The target was the TDP-fucosamine acetyltransferase of Corynebacterium, possibly just one domain of it. Its binding site was largely helical, bordered by loops and strands.

Target sequence: MTWPMELVKLSDGYVTLREPVVDDADDLTAAAQDEQSQKYTKVPADYTHEMAVEYLQARAADPDTVMWAIELAEEPGRYAGNLEIRLIAANSRTVGLAFTTAPWARRKGVMTHAVKLARDYAFAHGARRVEVSTQAGNTASRMLLQNLDFVLEGVMQGSREHKGQRVDEALFSVSAASNTIDEAGVTE

Starting nanobody: EVQLVESGGGLVQPGGSLRLSCAASGRTPSLYAMAWFRQAPGQEREFVAGIRLVFGKPLYADSVRGRFTNSRDNSKNTLYLQMNSLRAEDTAVYYCAASRPSWGSGATDPDDFDYWGQGTLVTVSS

A model of the two together, with the target as the first chain:
């Protein structure tokens, strides 16, 4: 597996995964005010622009993470969410995904397209296994993962505290195809 | 992986001073925050002092503000806690903690921290 994976622009004509820019901090701060964002992330109601800038800079400097900002092709320049590939275990060629959809980009298939691009990119760079953990009650994320061929590995009951409450986590994974010759045909 | 090793604990009289150190080692980590927490017998772990590493702004629990000073040596990746005017209620095991970047992570909630040291005992007693 090649690590770090190069931060290159990825696109399928509907969404683009691009390098985050400082101006994304404005939209990230606005997204933090959303009730659903606060429900499924650790984002507090008093999240500040300074905290958003600190987060983006720390992520850019993180040798174990490659992070993209997401934009819709029809709204170039507007932050629609972010997605990152995290190194889990280099010797087992395992990476994780973490992602957040901006409130104004929800229910448009944005994250389905972005996760597919990132999963396929990770496999193209030698990952054998891609993992995602999400709150077990986050039905939208779980449906997205199932639609992209992720398999539920299990639910860890009460495995995390979130804003004073114990929450269950669902672990999903997908493995690389075992033989690309079989996928492309032996004679080709 | 980050490994955290605390040192500098010990026995001290009320009004005295101690300096705790936390050395971070391991793979070159991108850390978001480092903090000190403490736990007295029969009590929950509580925040003492922390620092978000990008802008270096220190944070203090009200009970220690003005008496404790949090500082960092970037060249050695080491966090220090200078504890002055120590009181009996400061007696506890002191833990160093560090976090990776995560959207919404603060510097004061123990659940936001990914890496923990073994702890160093501070006893304030005559």
């Amino acid at each position: 597996m090649t690590w770090p994976m190069e931060l290159v622009k990825l696109s399928d004509g509907y969404v683009t995964l691009r390098e985050p820019v400082v101006d994304d901090a404005d939209d990230l701060t606005a997204a933090a005010q959303d009730e659903q964002s606060q429900k499924y992330t650790k984002v507090p109601a008093d999240y500040t622009h300074e905290m958003a800038v600190e987060y983006l800079q720390a992520r850019a400097a993180d040798p174990d993470t490659v992070m993209w900002a997401i934009e819709l092709a029809e709204e170039p320049g507007r932050y629609a969410g972010n997605l990152e590939i995290r190194l889990i275990a280099a010797n087992s060629r395992t990476v994780g995904l973490a992602f957040t959809t901006a409130p104004w980009a929800r229910r448009k298939g944005v994250m389905t397209h972005a996760v597919k691009l990132a999963r396929d990119y990770a496999f193209a760079h030698g990952a054998r296994r891609v993992e995602v953990s999400t709150q077990a009650g986050n039905t939208a994320s779980r449906m997205l993962l199932q639609n992209l061929d992720f398999v539920l590995e299990g639910v860890m009951q009460g495995s995390r505290e979130h804003k004073g409450q114990r929450v269950d986590e669902a672990l999903f994974s997908v493995s690389a195809a075992s033989n690309t010759i079989d996928e492309a045909g032996v004679t080709e | 992986e980050v490994q955290l090793v605390e040192s500098g604990g010990g026995l001290v009289q009320p009004g005295g001073s101690l300096r705790l150190s936390c050395a971070a080692s391991g793979r070159t980590p991108s850390l978001y925050a480092m903090a000190w927490f403490r736990q007295a017998p029969g009590q929950e772990r509580e925040f003492v002092a922390g620092i978000r590493l990008v802008f270096g702004k220190p944070l203090y629990a009200d009970s220690v503000r003005g008496r404790f000073t949090n500082s960092r040596d970037n060249s050695k990746n080491t966090l220090y806690l200078q504890m002055n005017s120590l009181r009996a209620e400061d007696t506890a095991v002191y833990y160093c903690a560090a976090s990776r970047p995560s959207w919404g992570s603060g510097a004061t909630d123990p659940d936001d921290f990914d890496y923990w040291g073994q702890g160093t005992l501070v006893t304030v007693s005559s």

Residues were numbered sequentially along each chain, not by an antibody scheme. All structures and effects were computed, not measured, and each outcome reflected how a prediction model rated the interface.

Initially, the nanobody's CDR1 and CDR2 lay along the target helix spanning E50 to A61, with binder R52 forming a salt bridge to target E54. From CDR3, W103 reached among target L28, A31, A32, V43, Y47 and Y55. Each mutant was compared with the parent sequence, the best design up to that point.

## Mutant 1: CDR2

V54->I and F55->Y enlarged two binder residues that both packed against target E54, the valine also touching Q57 and the phenylalanine E50. Predicted binding was weaker. No reliable pose emerged, leaving the cause unclear.

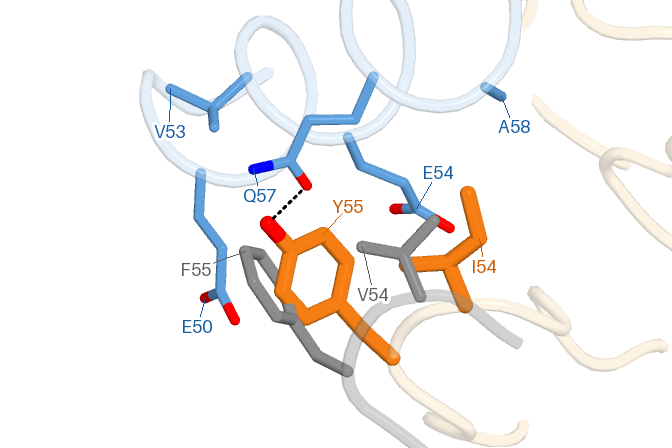
Binder V54->I and F55->Y near target E50, E54 and Q57, with old side chains gray, new ones orange and target residues blue. The close-ups each come from a single predicted structure, whose polar contacts are dashed; the text goes by what most predictions agree on, which may be fewer bonds.

## Mutant 2: CDR1 and CDR3

This mutant combined Y32->F, G104->P and D111->E. Binder Y32 had rested on target E54, G104 had grazed the target's K42–Y47 loop, and D111 had met target E161 and hydrogen-bonded through its backbone to K42. The set was predicted to be deleterious. The model could not place the nanobody confidently; proline may have distorted CDR3, but was not tested alone.

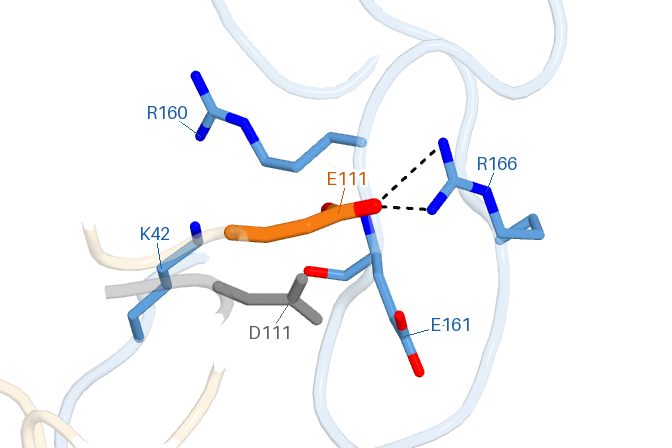
Binder D111->E near target K42, R160, E161 and R166.

## Mutant 3: CDR3

G106->S replaced a binder glycine with no consistent target contact. Predicted binding was much stronger, and this became the parent sequence. The serine only brushed target P44 and M51, while binder R52 gained a salt bridge to target E50. Serine is less flexible than glycine, so it may have steadied the loop.

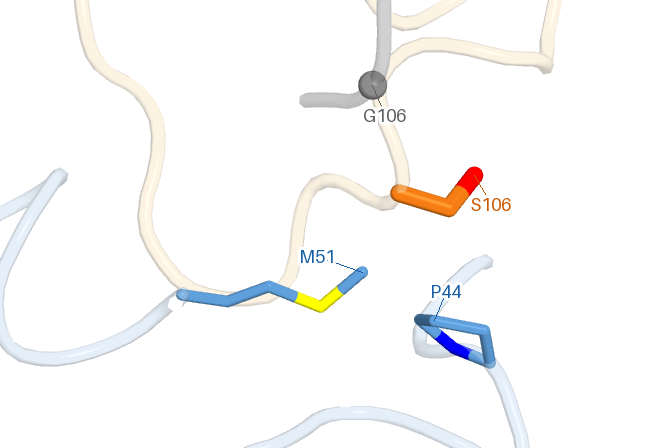
Binder G106->S near target P44 and M51.

## Mutant 4: All three CDRs

Y32->F came with P58->K and A107->G. Of these binder residues, only Y32 had steady contacts, with target E54 and Y55. The combination was predicted to be beneficial and was carried forward. F32 kept those contacts, while K58 and G107 made none. Binder S106 settled onto target M51, and binder D111 and D112 lost their polar links to target K42. No single substitution could be credited.

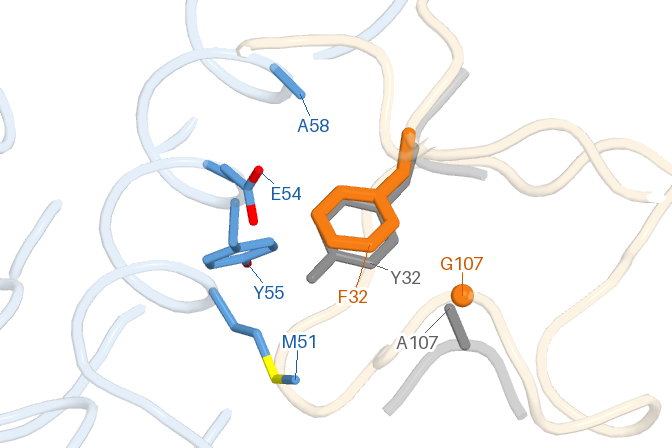
Binder Y32->F and A107->G near target M51, E54, Y55 and A58.

## Mutant 5: CDR1

F32->E put an acid where the binder's ring had packed against target E54 and Y55. The substitution was predicted to be neutral, so the parent sequence stayed. The glutamate made only glancing contacts, and the bridge from binder R52 to target E50 disappeared. Apparently neither ring nor bridge was essential.

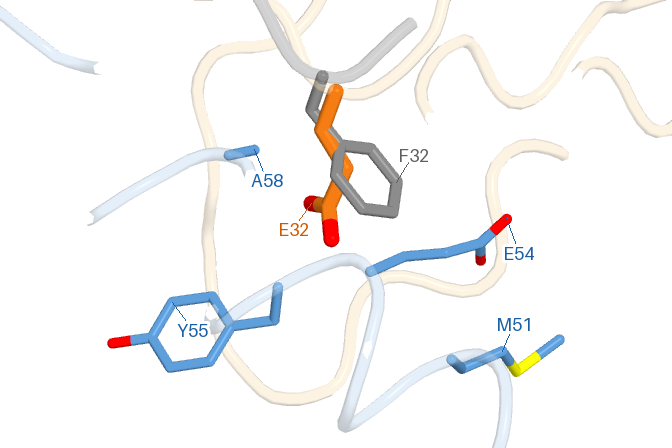
Binder F32->E near target M51, E54 and Y55.

## Mutant 6: CDR1

R27->F removed a binder arginine that formed a salt bridge with target D64. Predicted binding was much weaker, and no dependable pose remained. Phenylalanine cannot pair with a carboxylate, so the result suggested that this charge pair helped anchor CDR1.

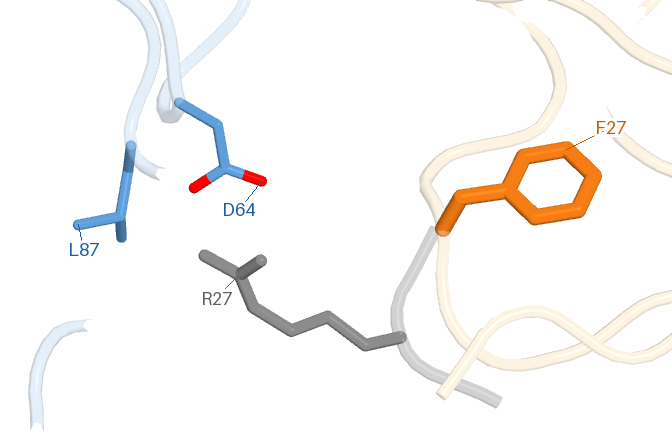
Binder R27->F near target D64 and L87.

## Mutant 7: CDR2

F55->Y added a hydroxyl to the binder ring lying across target E50, V53, E54 and Q57. Predicted binding was essentially unchanged, and phenylalanine was retained. The tyrosine hydrogen-bonded to target Q57 but left E50, perhaps an even trade. This shifted suspicion for mutant 1 toward V54->I, although the parent sequence had since changed.

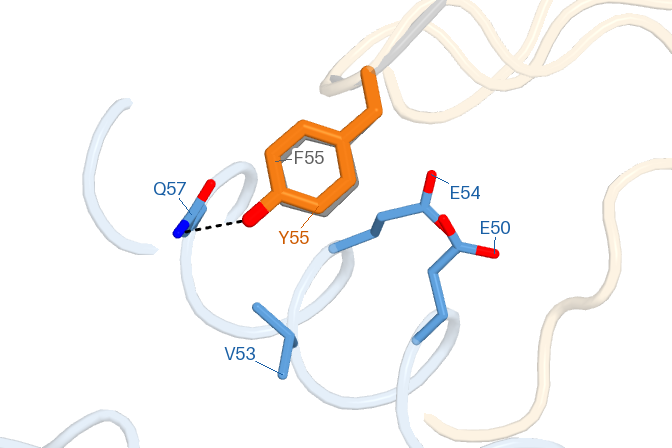
Binder F55->Y near target E50, V53, E54 and Q57.

## Mutant 8: CDR2 and CDR3

V54->W was paired with G104->V. Binder V54 had touched target E54, Q57 and A58, while G104 had skimmed the target's K42–Y47 loop. Together they were predicted to be strongly deleterious. Binder V104 packed against target K42 and V43, and new salt bridges reached K42, but binder W103 lost its contact with target A31 and its hydrogen bond to the backbone of L28. Added bulk at either position may have shifted the tryptophan.

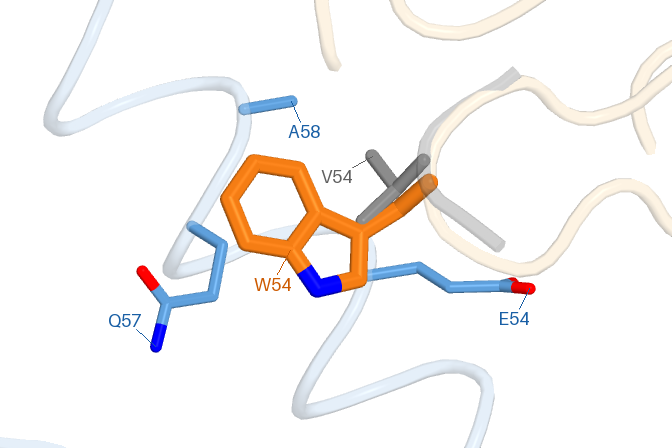
Binder V54->W near target E54, Q57 and A58.

## Mutant 9: CDR1 and CDR2

F32->D and V54->Y altered binder residues flanking target E54, which also touched target Y55 and A58, respectively. Predicted binding was far weaker. The aspartate barely reached target A58, the tyrosine lost it, and binder W103 again lost its bond to target L28. Since glutamate had been tolerated at position 32, bulk at 54 was a plausible cause, though the shorter acid could have contributed.

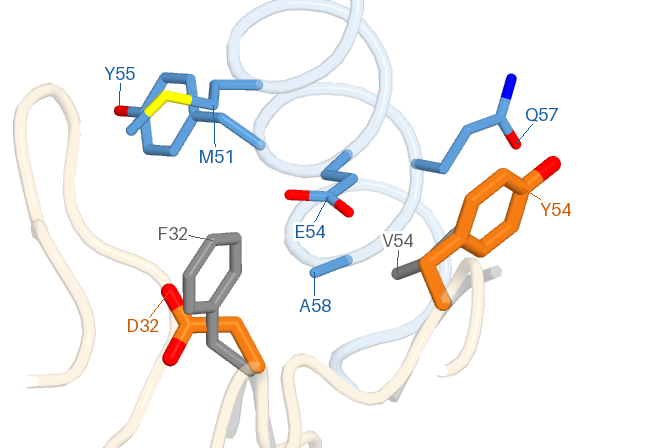
Binder V54->Y and F32->D near target E54, Y55, Q57 and A58.

## Mutant 10: CDR1 and CDR3

L31->P and S105->L changed binder residues that lightly touched the target, the leucine at A58 and the serine at Y47 and M51. The pair was predicted to be deleterious. Neither new residue packed firmly, and hydrogen bonds from binder S30 and W103 to the target backbone were lost. Proline may have reshaped CDR1 beside S30.

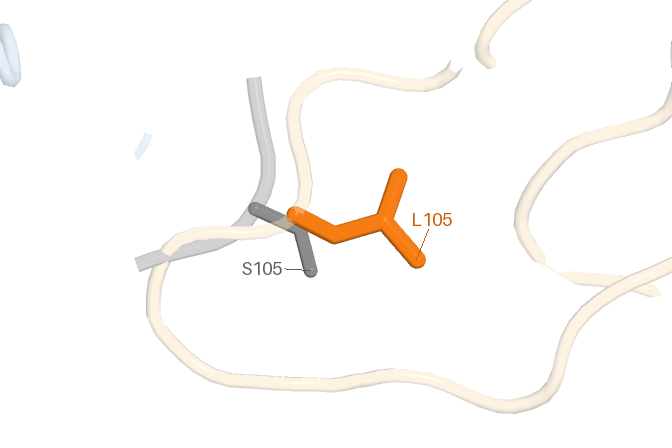
Binder S105->L, with no target residue near enough to draw.

## Mutant 11: CDR3

S105->T accompanied D111->Y. Binder S105 had grazed target Y47 and M51, and D111 had sat against the like charge of target E161. The predicted effect was neutral, and neither was kept. Binder Y111 hydrogen-bonded to target E161, while T105 stayed peripheral. Any relief of repulsion may have been offset by losses elsewhere, including binder contacts with target M51.

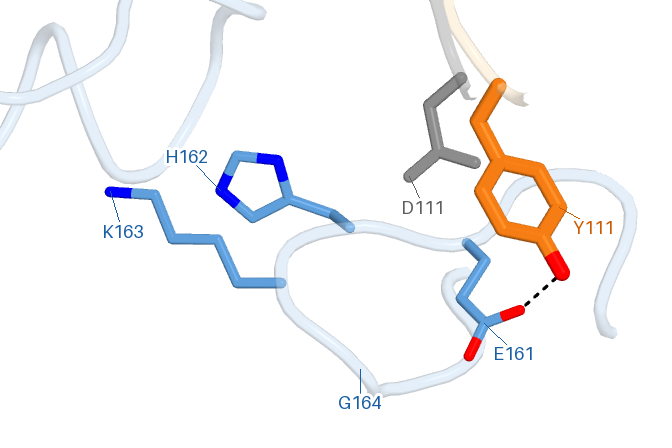
Binder D111->Y near target E161, H162 and K163.

## Mutant 12: CDR1 and CDR3

F32->Y restored the binder's original ring beside target E54 and Y55, while F113->M changed a residue without steady target contact. Predicted binding stayed about the same, as did the parent sequence. Binder Y32 packed only on target E54, and M113 stayed clear. The hydroxyl seemed to matter little.

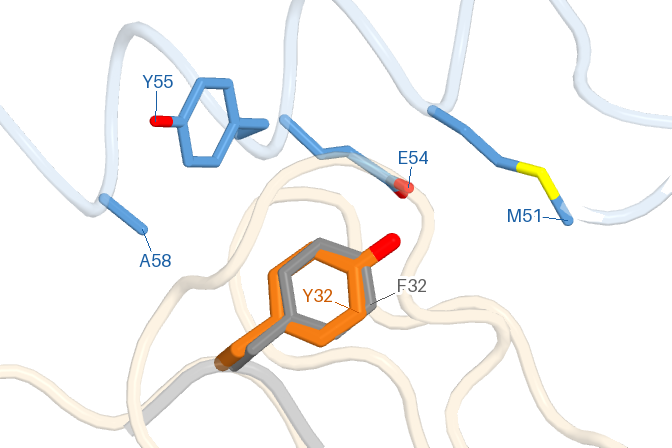
Binder F32->Y near target M51, E54 and Y55.

## Mutant 13: CDR3

S102->P, G104->L and D112->S replaced binder residues that all lightly touched target K42, with S102 also near target Y55 and R59, and G104 near V43, P44 and Y47. Predicted binding was much weaker, with no trustworthy pose. Proline and leucine on either side of binder W103 may have disturbed its fit.

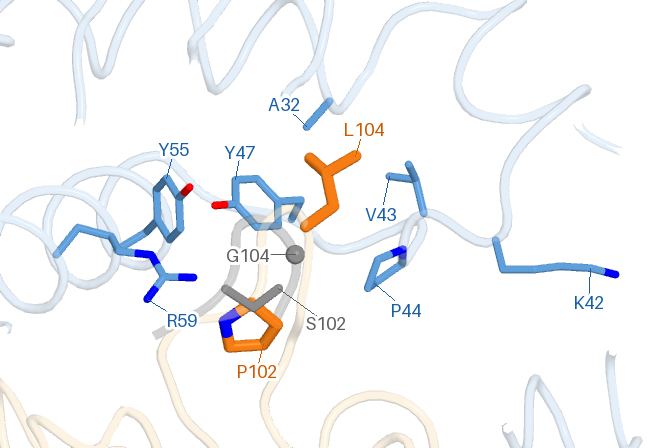
Binder G104->L and S102->P near target K42, V43, Y47 and Y55.

## Mutant 14: CDR3

W103->L and S106->W moved the binder's tryptophan along the loop. W103 had filled the pocket around target L28, and S106 had rested on target M51. The move was predicted to be highly deleterious. Leucine reached only target L28, V43 and Y55 and lost the hydrogen bond, while the new tryptophan lay on target M51 and E54. Surface packing probably could not replace a filled pocket.

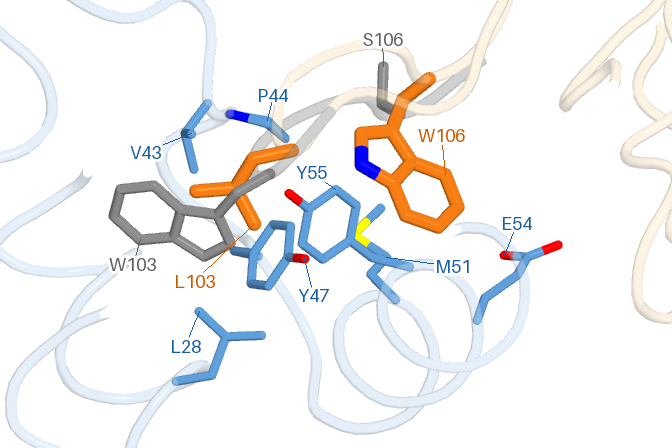
Binder W103->L and S106->W near target L28, V43, M51 and Y55.

## Mutant 15: CDR1 and CDR3

F32->I replaced the binder ring on target E54 and Y55, and D112->S removed an acid that scarcely touched target K42. Predicted binding was stronger, making this the parent sequence. Isoleucine kept the ring's contacts and added target A58, while serine made none. Binder W103 gained a backbone hydrogen bond to target Y47, though binder R52 lost its bridge to target E50. The branched side chain may have fitted the helix better, but its effect was not isolated.

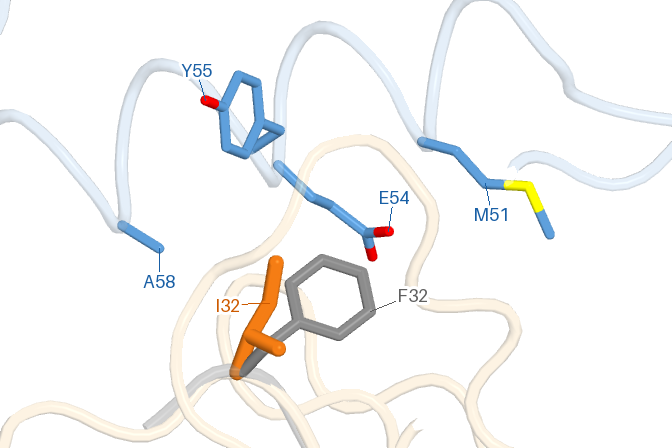
Binder F32->I near target E54, Y55 and A58.

## Mutant 16: All three CDRs

This mutant carried S30->T, F55->M and R100->E. Binder S30 had touched target D62, F55 had covered target E50, V53, E54 and Q57, and R100 had no steady partner. Predicted binding was weaker. Threonine kept its contact, methionine lost target Q57, and glutamate made none. Losing the flat ring, or adding negative charge near an acidic site, might explain the decline.

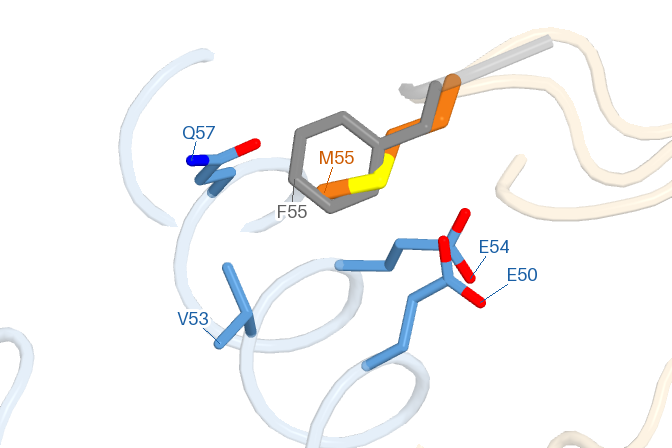
Binder F55->M near target E50, V53, E54 and Q57.

## Mutant 17: CDR2 and CDR3

V54->F, F55->Y and W103->Y changed the two binder residues on target E54 and Q57, plus the one in the pocket. The set was predicted to be strongly deleterious. Binder Y103 kept the bond to target L28 but lost A31, A32, S37, T41 and T100. Binder F54 added target A58, while binder Y55 lost V53 and Q57. An underfilled pocket was a likely cause, possibly compounded by bulk at 54.

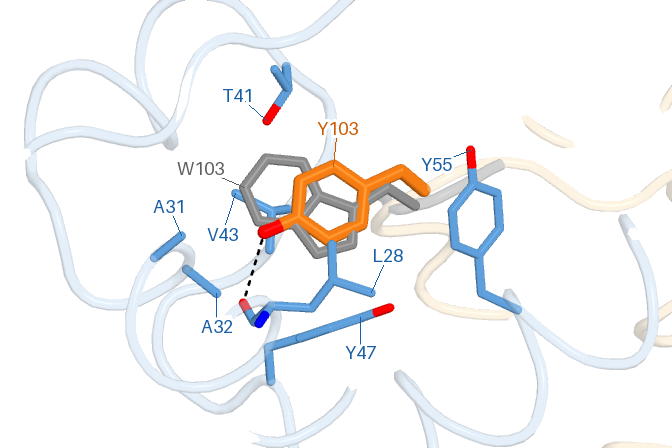
Binder W103->Y near target L28, A31, A32 and Y47.

## The overall result

Mutant 15 was the best design, carrying Y32->I, P58->K, G106->S, A107->G and D112->S relative to the start. Its predicted binding was much stronger than the original's, with moderate confidence in the modelled interface.

Final nanobody: EVQLVESGGGLVQPGGSLRLSCAASGRTPSLIAMAWFRQAPGQEREFVAGIRLVFGKKLYADSVRGRFTNSRDNSKNTLYLQMNSLRAEDTAVYYCAASRPSWGSSGTDPDSFDYWGQGTLVTVSS

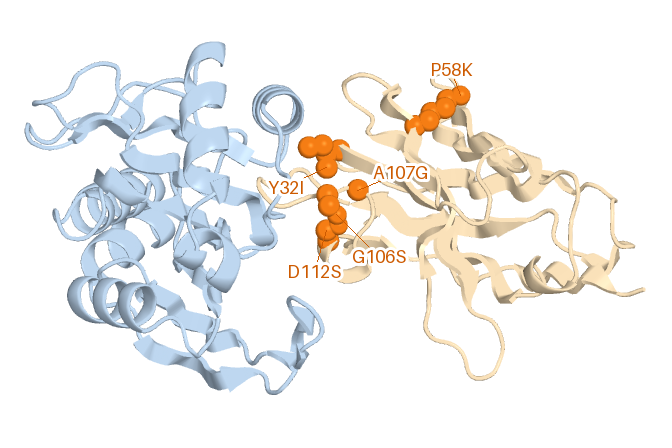
The final complex, with the target pale blue, the binder pale orange and substituted side chains as orange spheres.

The predictions favored tryptophan at binder position 103, filling the target's hydrophobic pocket and hydrogen-bonding to its L28 backbone, and arginine at 27, paired with target D64. Along the target helix, they favored compact valine at binder 54 and an aromatic ring at 55, with binder R52 bridging to target E54 and P101 resting on target A58 and R59. Position 32 was permissive, with isoleucine in the best design. Serine at 106 gave the clearest predicted gain despite little direct contact.

The predictions argued against smaller residues at binder 103, larger ones at 54, replacing G104, and proline at 31 or 102, although each was tried only alongside other substitutions. Salt bridges to target K42 and E50 appeared dispensable.